# Fitting a helical minibinder to a bacterial phosphoesterase

This site on a bacterial phosphoesterase posed a problem of mixed chemistry. Built mostly from loops, it set histidines, aspartates and arginines beside a methionine and aromatic rings. A binder had to cover the greasy surfaces without depriving nearby polar groups of partners.

Target sequence: MKIGVISDTHIPDAAASLPSEIFRAFRDVDMILHAGDILEMAVIEELSELAEVRAVRGNMDHYDRAYSLPEAATIEVAGFHIGLTHGGGRPAGLARRVREQFDNVDCIVFGHSHRPSSEMLGDVLMFNPGSPTDRRFAPYRSYGILDVGDTITGRIIRID

Starting binder, 64 residues: SEVDRAEEAIKEKMFKVYHKLFAKANKISPELGREVYVMFYMIMNEFGDVVLEAREEERRRARQ

The predicted pose of the binder on its target:
């Protein structure tokens, strides 16, 4: 089972559209997770043409445009539990603050920093796909894939 | 909570101003629009830190 993971798209404010690589990469995934800072809901509509999308609100998602989206979610797949949230505040301590939001999860997908990472914190995979559009606050543009088998493993994929 | 209500009220006003400013700047040039976006993104991060501090203080007072 493969899950496409994306965050911090910031469309249209930071970039006009998703990179075409996203549509190619997510064509064969079973589900897509968006960790927030979308900004316009047309991004979710485009991704939904590829697979089921679960999304949360980010810090810059105006509630009028993202009113229906929760601030956090827990997704159950293949007997695993995945927390989904955006994160907030200062970059220092972000993963720890995000970790504290969930109990009894195997993985937490988050964003906010635009800096991709895939690290274990205790028994929980902390996974930030970075941003597929940001060139200002990130070292490179990126997205993620979660491979769900006997365990959950994450891959950060650099666009450029 | 009082902090949560204040956060929501302030963010609503901030977004109202931001959307007007971004639209005007972006009409002049996409580059100016992006600079407005970058500045607002930085402001939102600093505001997030203020909210975190306010919540920590609220929690501390509740334990007394």
């Amino acid at each position: 089972m493969k899950i496409g993971v994306i965050s911090d798209t910031h469309i249209p404010d930071a970039a006009a559209s998703l990179p075409s690589e996203i549509f190619r990469a997510f064509r064969d995934v079973d589900m897509i997770l968006h960790a927030g800072d979308i900004l316009e809901m047309a991004v979710i509509e485009e991704l939904s043409e590829l697979a089921e999308v679960r999304a949360v609100r980010g810090n810059m998602d105006h509630y009028d445009r993202a009113y229906s989206l929760p601030e956090a979610a827990t997704i159950e797949v293949a007997g695993f539990h995945i927390g989904l949230t955006h994160g907030g505040g200062r970059p220092a301590g972000l993963a720890r603050r995000v970790r504290e939001q969930f109990d009894n999860v195997d993985c937490i997908v988050f964003g906010h920093s635009h800096r991709p990472s895939s690290e274990m914190l205790g028994d929980v995979l902390m996974f930030n796909p970075g941003s597929p559009t940001d060139r200002r606050f990130a070292p490179y543009r990126s997205y993620g894939i979660l491979d769900v088998g006997d365990t959950i493993t994450g891959r950060i994929i650099r666009i450029d | 909570s009082e902090v949560d209500r204040a956060e929501e009220a302030i963010k609503e006003k901030m977004f109202k101003v931001y959307h007007k400013l971004f639209a005007k700047a972006n009409k002049i040039s996409p580059e100016l629009g992006r600079e407005v976006y970058v500045m607002f993104y930085m402001i939102m991060n600093e505001f997030g830190d203020v909210v975190l501090e306010a919540r920590e203080e609220e929690r501390r007072r509740a334990r007394q």

Every structure and binding outcome here was computed, and none was measured. Each trial altered the current lead, meaning the best design up to that point, and all substitutions were in the binder.

## The histidine cluster and its flanks

Trial 1 combined H19M and M42W, and the predicted consequence was weakened binding. On binder helix 1, H19 had only grazed target H62 and R65, while M42 on helix 2 had rested against target F137. The variant could not be placed reliably, so neither substitution could be singled out.

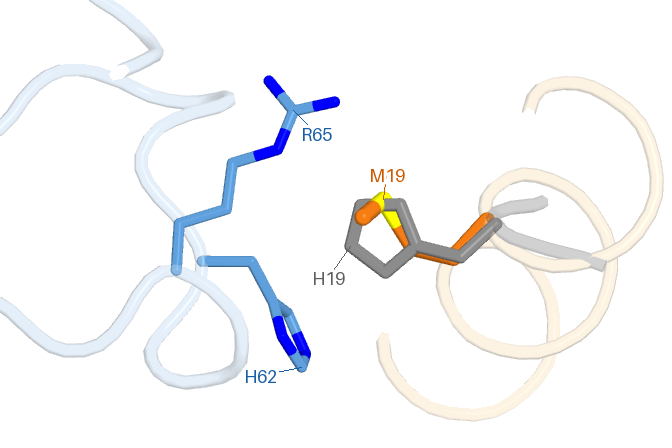
H19M beside target H62 and R65, with the old side chain gray, the new one orange and target residues blue. Dashes in these pictures mark polar contacts in a single prediction; the text follows the consensus of the predictions, so the two can differ.

Trial 2 made F15Y, and recognition of the target was predicted to deteriorate. Binder F15, on helix 1, had lain against target M60 and H62. Tyrosine kept those contacts and added hydrogen bonds to the backbone of target N59 and M60. Perhaps these did not repay the cost of taking a hydroxyl out of water.

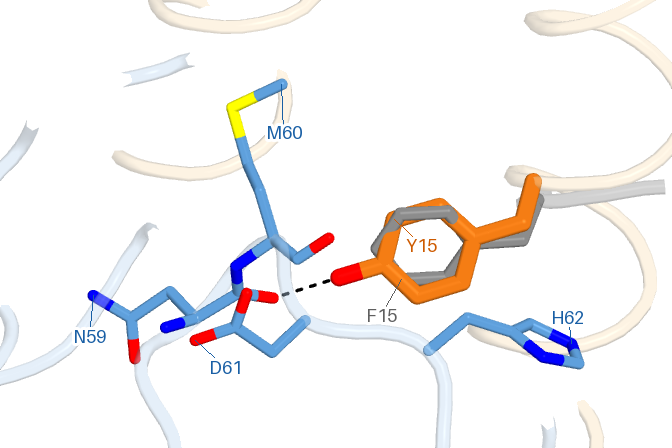
F15Y beside target N59, M60, D61 and H62.

With Y41W in place in trial 3, the modelled binder appeared to match the current lead. On helix 2, Y41 had nestled among target H10, M60, H114 and F137, hydrogen-bonding to H114 and the backbone of H112. Tryptophan kept only the packing with target M60, H114 and F137, suggesting that those bonds were dispensable.

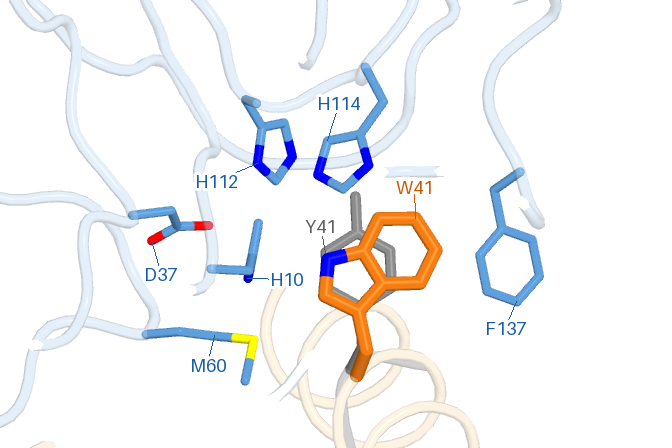
Y41W among target H10, M60, H112, H114 and F137.

For E12D with Y37V, trial 4, the model expected binding to fall sharply. Binder E12 on helix 1 had hydrogen-bonded to target Y63. Binder Y37 on helix 2 had bonded to target H10 and also covered D13, A14 and M60, a span probably beyond valine. No dependable pose emerged, and this trial alone could not divide the blame.

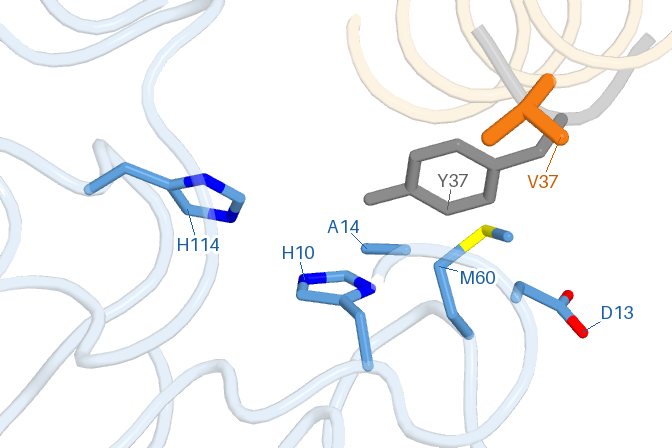
Y37V among target H10, D13, A14 and M60.

The predicted consequence of Y41L, trial 5, was preserved binding. Leucine gave up the tyrosine's hydrogen bonds but still touched target H10, M60 and F137. Nonpolar bulk seemed sufficient here, even without a ring. Ties were not carried forward, so the starting design remained the current lead.

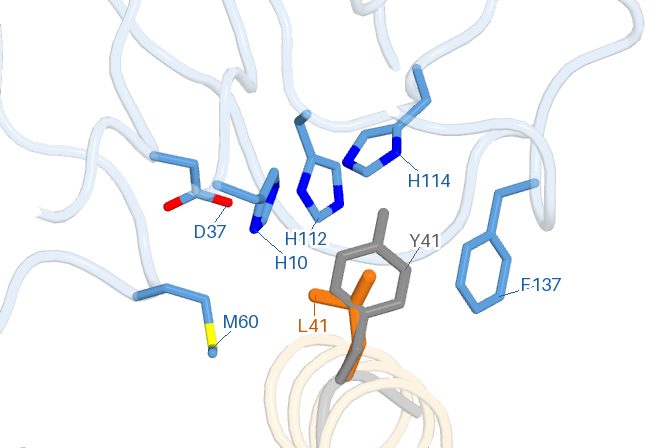
Y41L among target H10, M60, H114 and F137.

## The rim and the methionine patch

Trial 6 paired D49E with E56Y, and computed recognition deteriorated greatly. On helix 2, D49 had leaned on target R90 and hydrogen-bonded to its backbone, whereas binder E56 had no lasting partner. The variant had no trustworthy placement, leaving the cause unresolved.

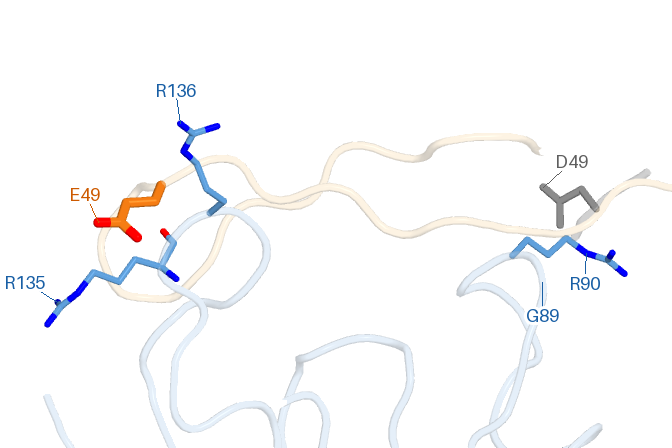
D49E, overlaid on the earlier design's pose, near target G89, R90, R135 and R136.

With E12D alone in trial 7, the binder appeared to equal the current lead in predicted binding. The shorter acid exchanged its contact with target Y63 for a hydrogen bond to target H62. This tolerance pointed to Y37V, alone or in combination, as the likely source of the loss in trial 4.

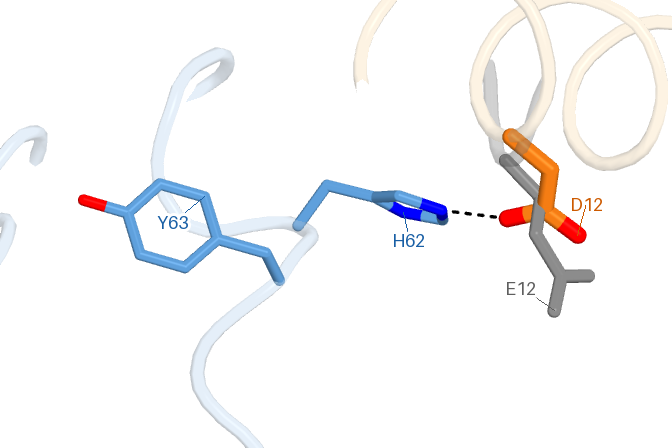
E12D beside target H62 and Y63.

For F15I with L52F, trial 8, binding was expected to hold. Binder I15 met target Y63 instead of M60 and H62, and F52 on helix 2 lay against target R97 as leucine had. Elsewhere, binder H19 gained a hydrogen bond to the target M60 backbone, while binder Y37 lost its bond to target H10 and binder F40 left target M60. Gains and losses may have cancelled, and the pair was not kept.

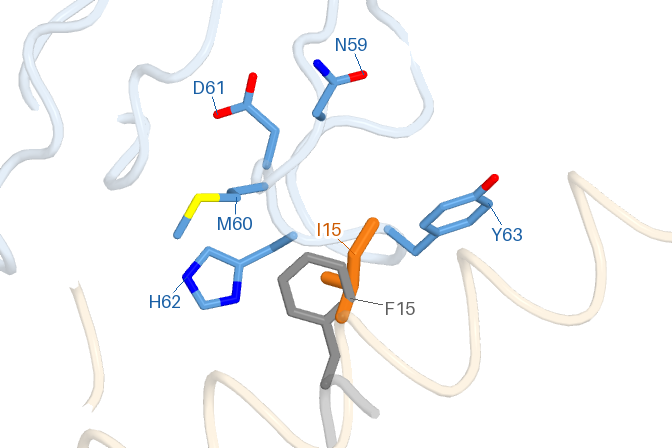
F15I near target M60, H62 and Y63.

Trial 9 joined F15Y to F40D, with weakened binding as the computed consequence. Binder Y15 touched only target H62, and D40 on helix 2 scarcely reached target M60, which phenylalanine had covered. A carboxylate is a poor partner for methionine, but F15Y had already fared worse alone, so the share due to F40D was unclear.

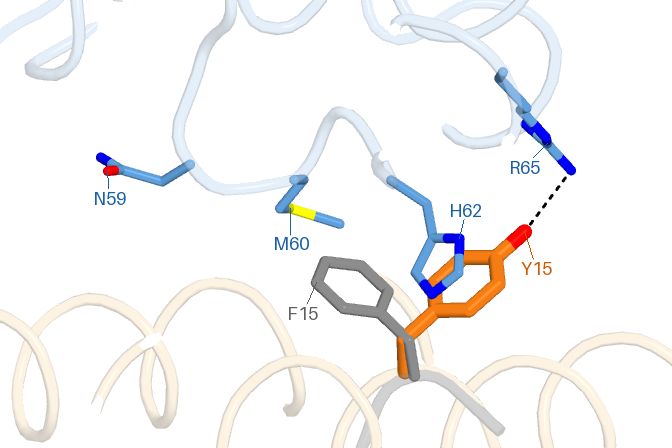
F15Y near target N59, M60, H62 and R65.

## The arginines and the aspartate loop

Trial 10 made D49A, and recognition was predicted to improve. Alanine stayed against target R90 but lost the hydrogen bond to its backbone. Aspartate may have paid more to shed water than that bond returned. A preference for a small, neutral residue also fitted the poor showing of the glutamate-containing pair in trial 6. D49A entered the current lead.

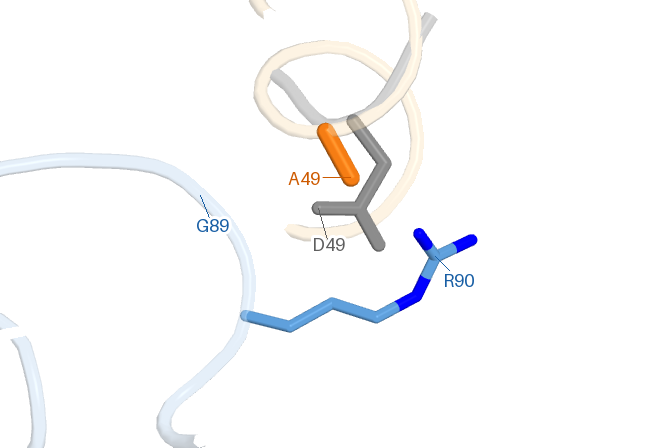
D49A beside target G89 and R90.

With F22L added in trial 11, the modelled binder appeared to outbind the current lead. Leucine on helix 1 touched target D13, as phenylalanine had. Binder R34 gained a hydrogen bond to the target A14 backbone, while binder Y41 lost its bond to target H114. The smaller side chain may have let the helices settle better against this loop, and F22L was kept.

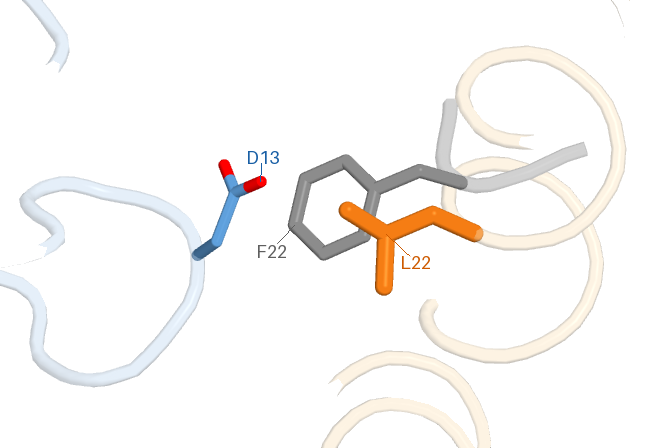
F22L beside target D13.

For E35W with L52Y, trial 12, the model expected binding to fall steeply. On helix 2, E35 had formed a salt bridge with target R136, and binder L52 had brushed target G89 and R97. Neither new ring found a steady partner. Binder R34 also lost its bond to target A14, and binder V38 parted from target F137. Losing the charge pair plausibly contributed, though it was not tested alone.

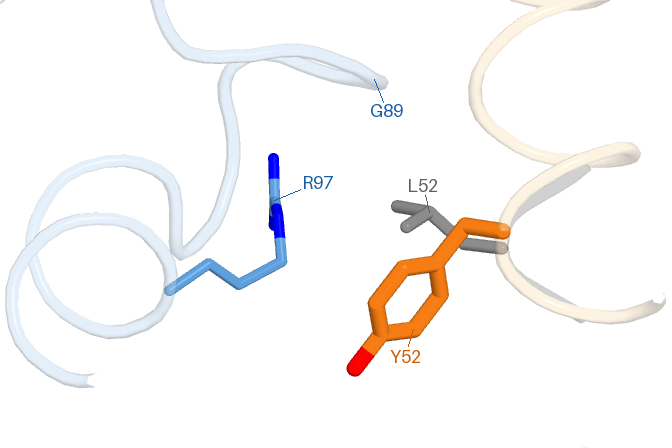
L52Y near target G89 and R97.

In trial 13, the predicted consequence of E46S with L52Y was weakened binding. Serine on helix 2 abandoned the glutamate's salt bridge to target R90, while binder Y52 this time lay against target R97. New contacts from binder Y41 and M44 apparently did not compensate. Trials 12 and 13 each removed an acid facing an arginine, but their shared L52Y could also have been responsible.

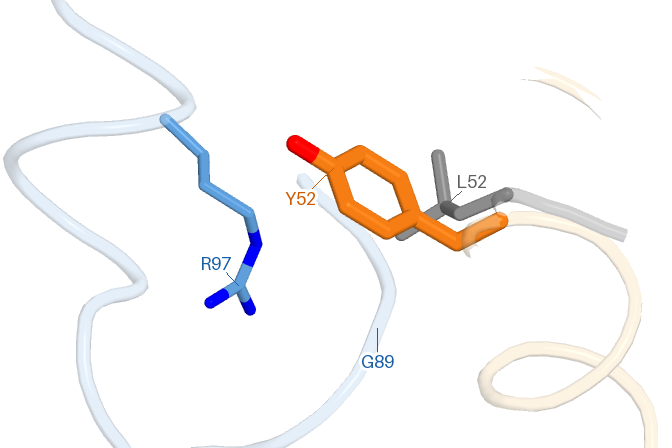
L52Y with target G89 and R97 alongside.

## The backbone of the target loops

Trial 14 made R34W, and modelled recognition deteriorated severely. On helix 2, R34 had donated a hydrogen bond to the target A14 backbone. No reliable pose was found for the variant; a broad, rigid ring may not have fitted where a flexible chain had.

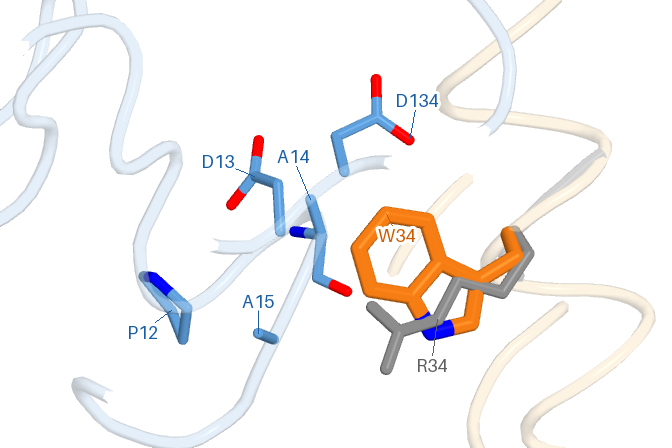
R34W, overlaid on the earlier design's pose, near target P12, D13, A14, A15 and D134.

With N26R and Y41K in place in trial 15, the binder was predicted to outbind the current lead. On helix 1, N26 had lacked a steady contact, but arginine reached the backbone of target P12 and D13, whose carbonyls suit its hydrogen-bond donors. Binder K41 kept the tyrosine's packing and its bond to the target H112 backbone, and also touched target H10. Lysine's long carbon chain probably supplied the bulk that leucine had. Meanwhile binder M44 met target M60, binder Y18 left it, and binder R34 released target A14. Both substitutions were carried forward, with the credit undivided.

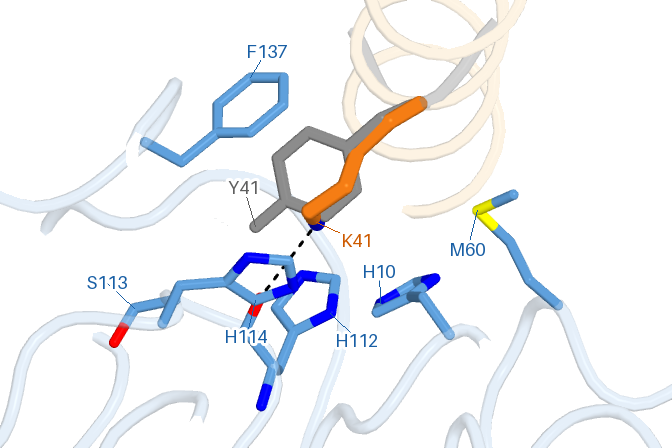
Y41K among target H10, M60, H112, H114 and F137.

For G48P, trial 16, binding was expected to fall. Proline sat against target G89, which glycine had only skimmed, but binder A49 lost target R90 and binder M44 lost target M60. Lacking a backbone NH, proline may have distorted helix 2 and displaced these neighbours.

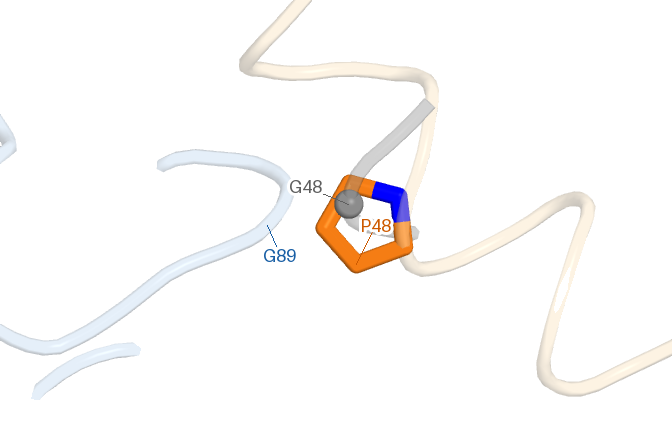
G48P beside target G89.

Trial 17 combined E7D and R34L, and the computed consequence was preserved binding. Position 7 on binder helix 1 had no steady contact with either acid in place. Binder R34 was by then unengaged, and leucine settled against target A14, while binder E12 lost a hydrogen bond to target H62. Arginine thus seemed dispensable at position 34 in this background, but the pair was not adopted.

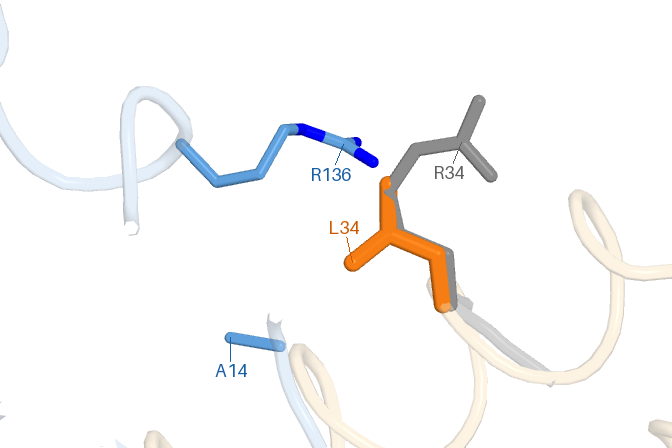
R34L near target A14 and R136.

## The interface as a whole

The best design came from trial 15 and carried F22L, N26R, Y41K and D49A. It had a confidently modelled interface and was predicted to bind far better than the start.

Final sequence: SEVDRAEEAIKEKMFKVYHKLLAKARKISPELGREVYVMFKMIMNEFGAVVLEAREEERRRARQ

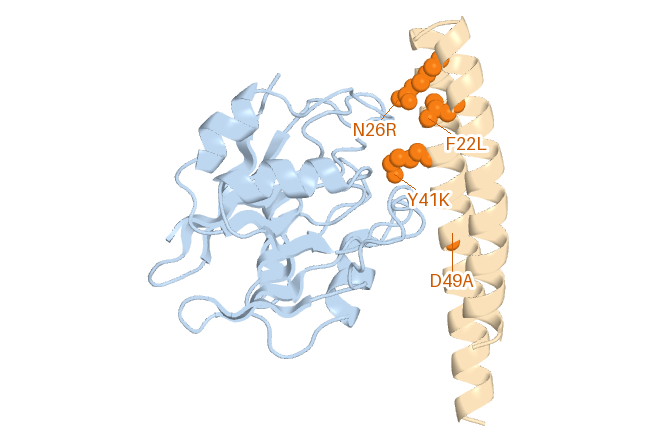
The final complex, with the target pale blue, the binder pale orange and the side chains changed by F22L, N26R, Y41K and D49A as orange spheres.

The predictions favored a largely nonpolar centre, with binder F15, Y37, F40 and M44 around target M60, and binder V38 and M42 against target F137. Binder Y37, which finally hydrogen-bonded to target D134, seemed especially worth keeping. Position 41 accepted varied side chains with enough carbon to pack. Around that centre, the predictions favored leucine at binder position 22, alanine at 49, and R26 together with K41. The best design also retained acids at 35 and 46, facing target R136 and R90 respectively.

They disfavored tyrosine at binder position 15, tryptophan at 34 and proline at 48. On the less direct evidence of paired substitutions, they also argued against shrinking Y37, or removing either of those acids while placing tyrosine at 52.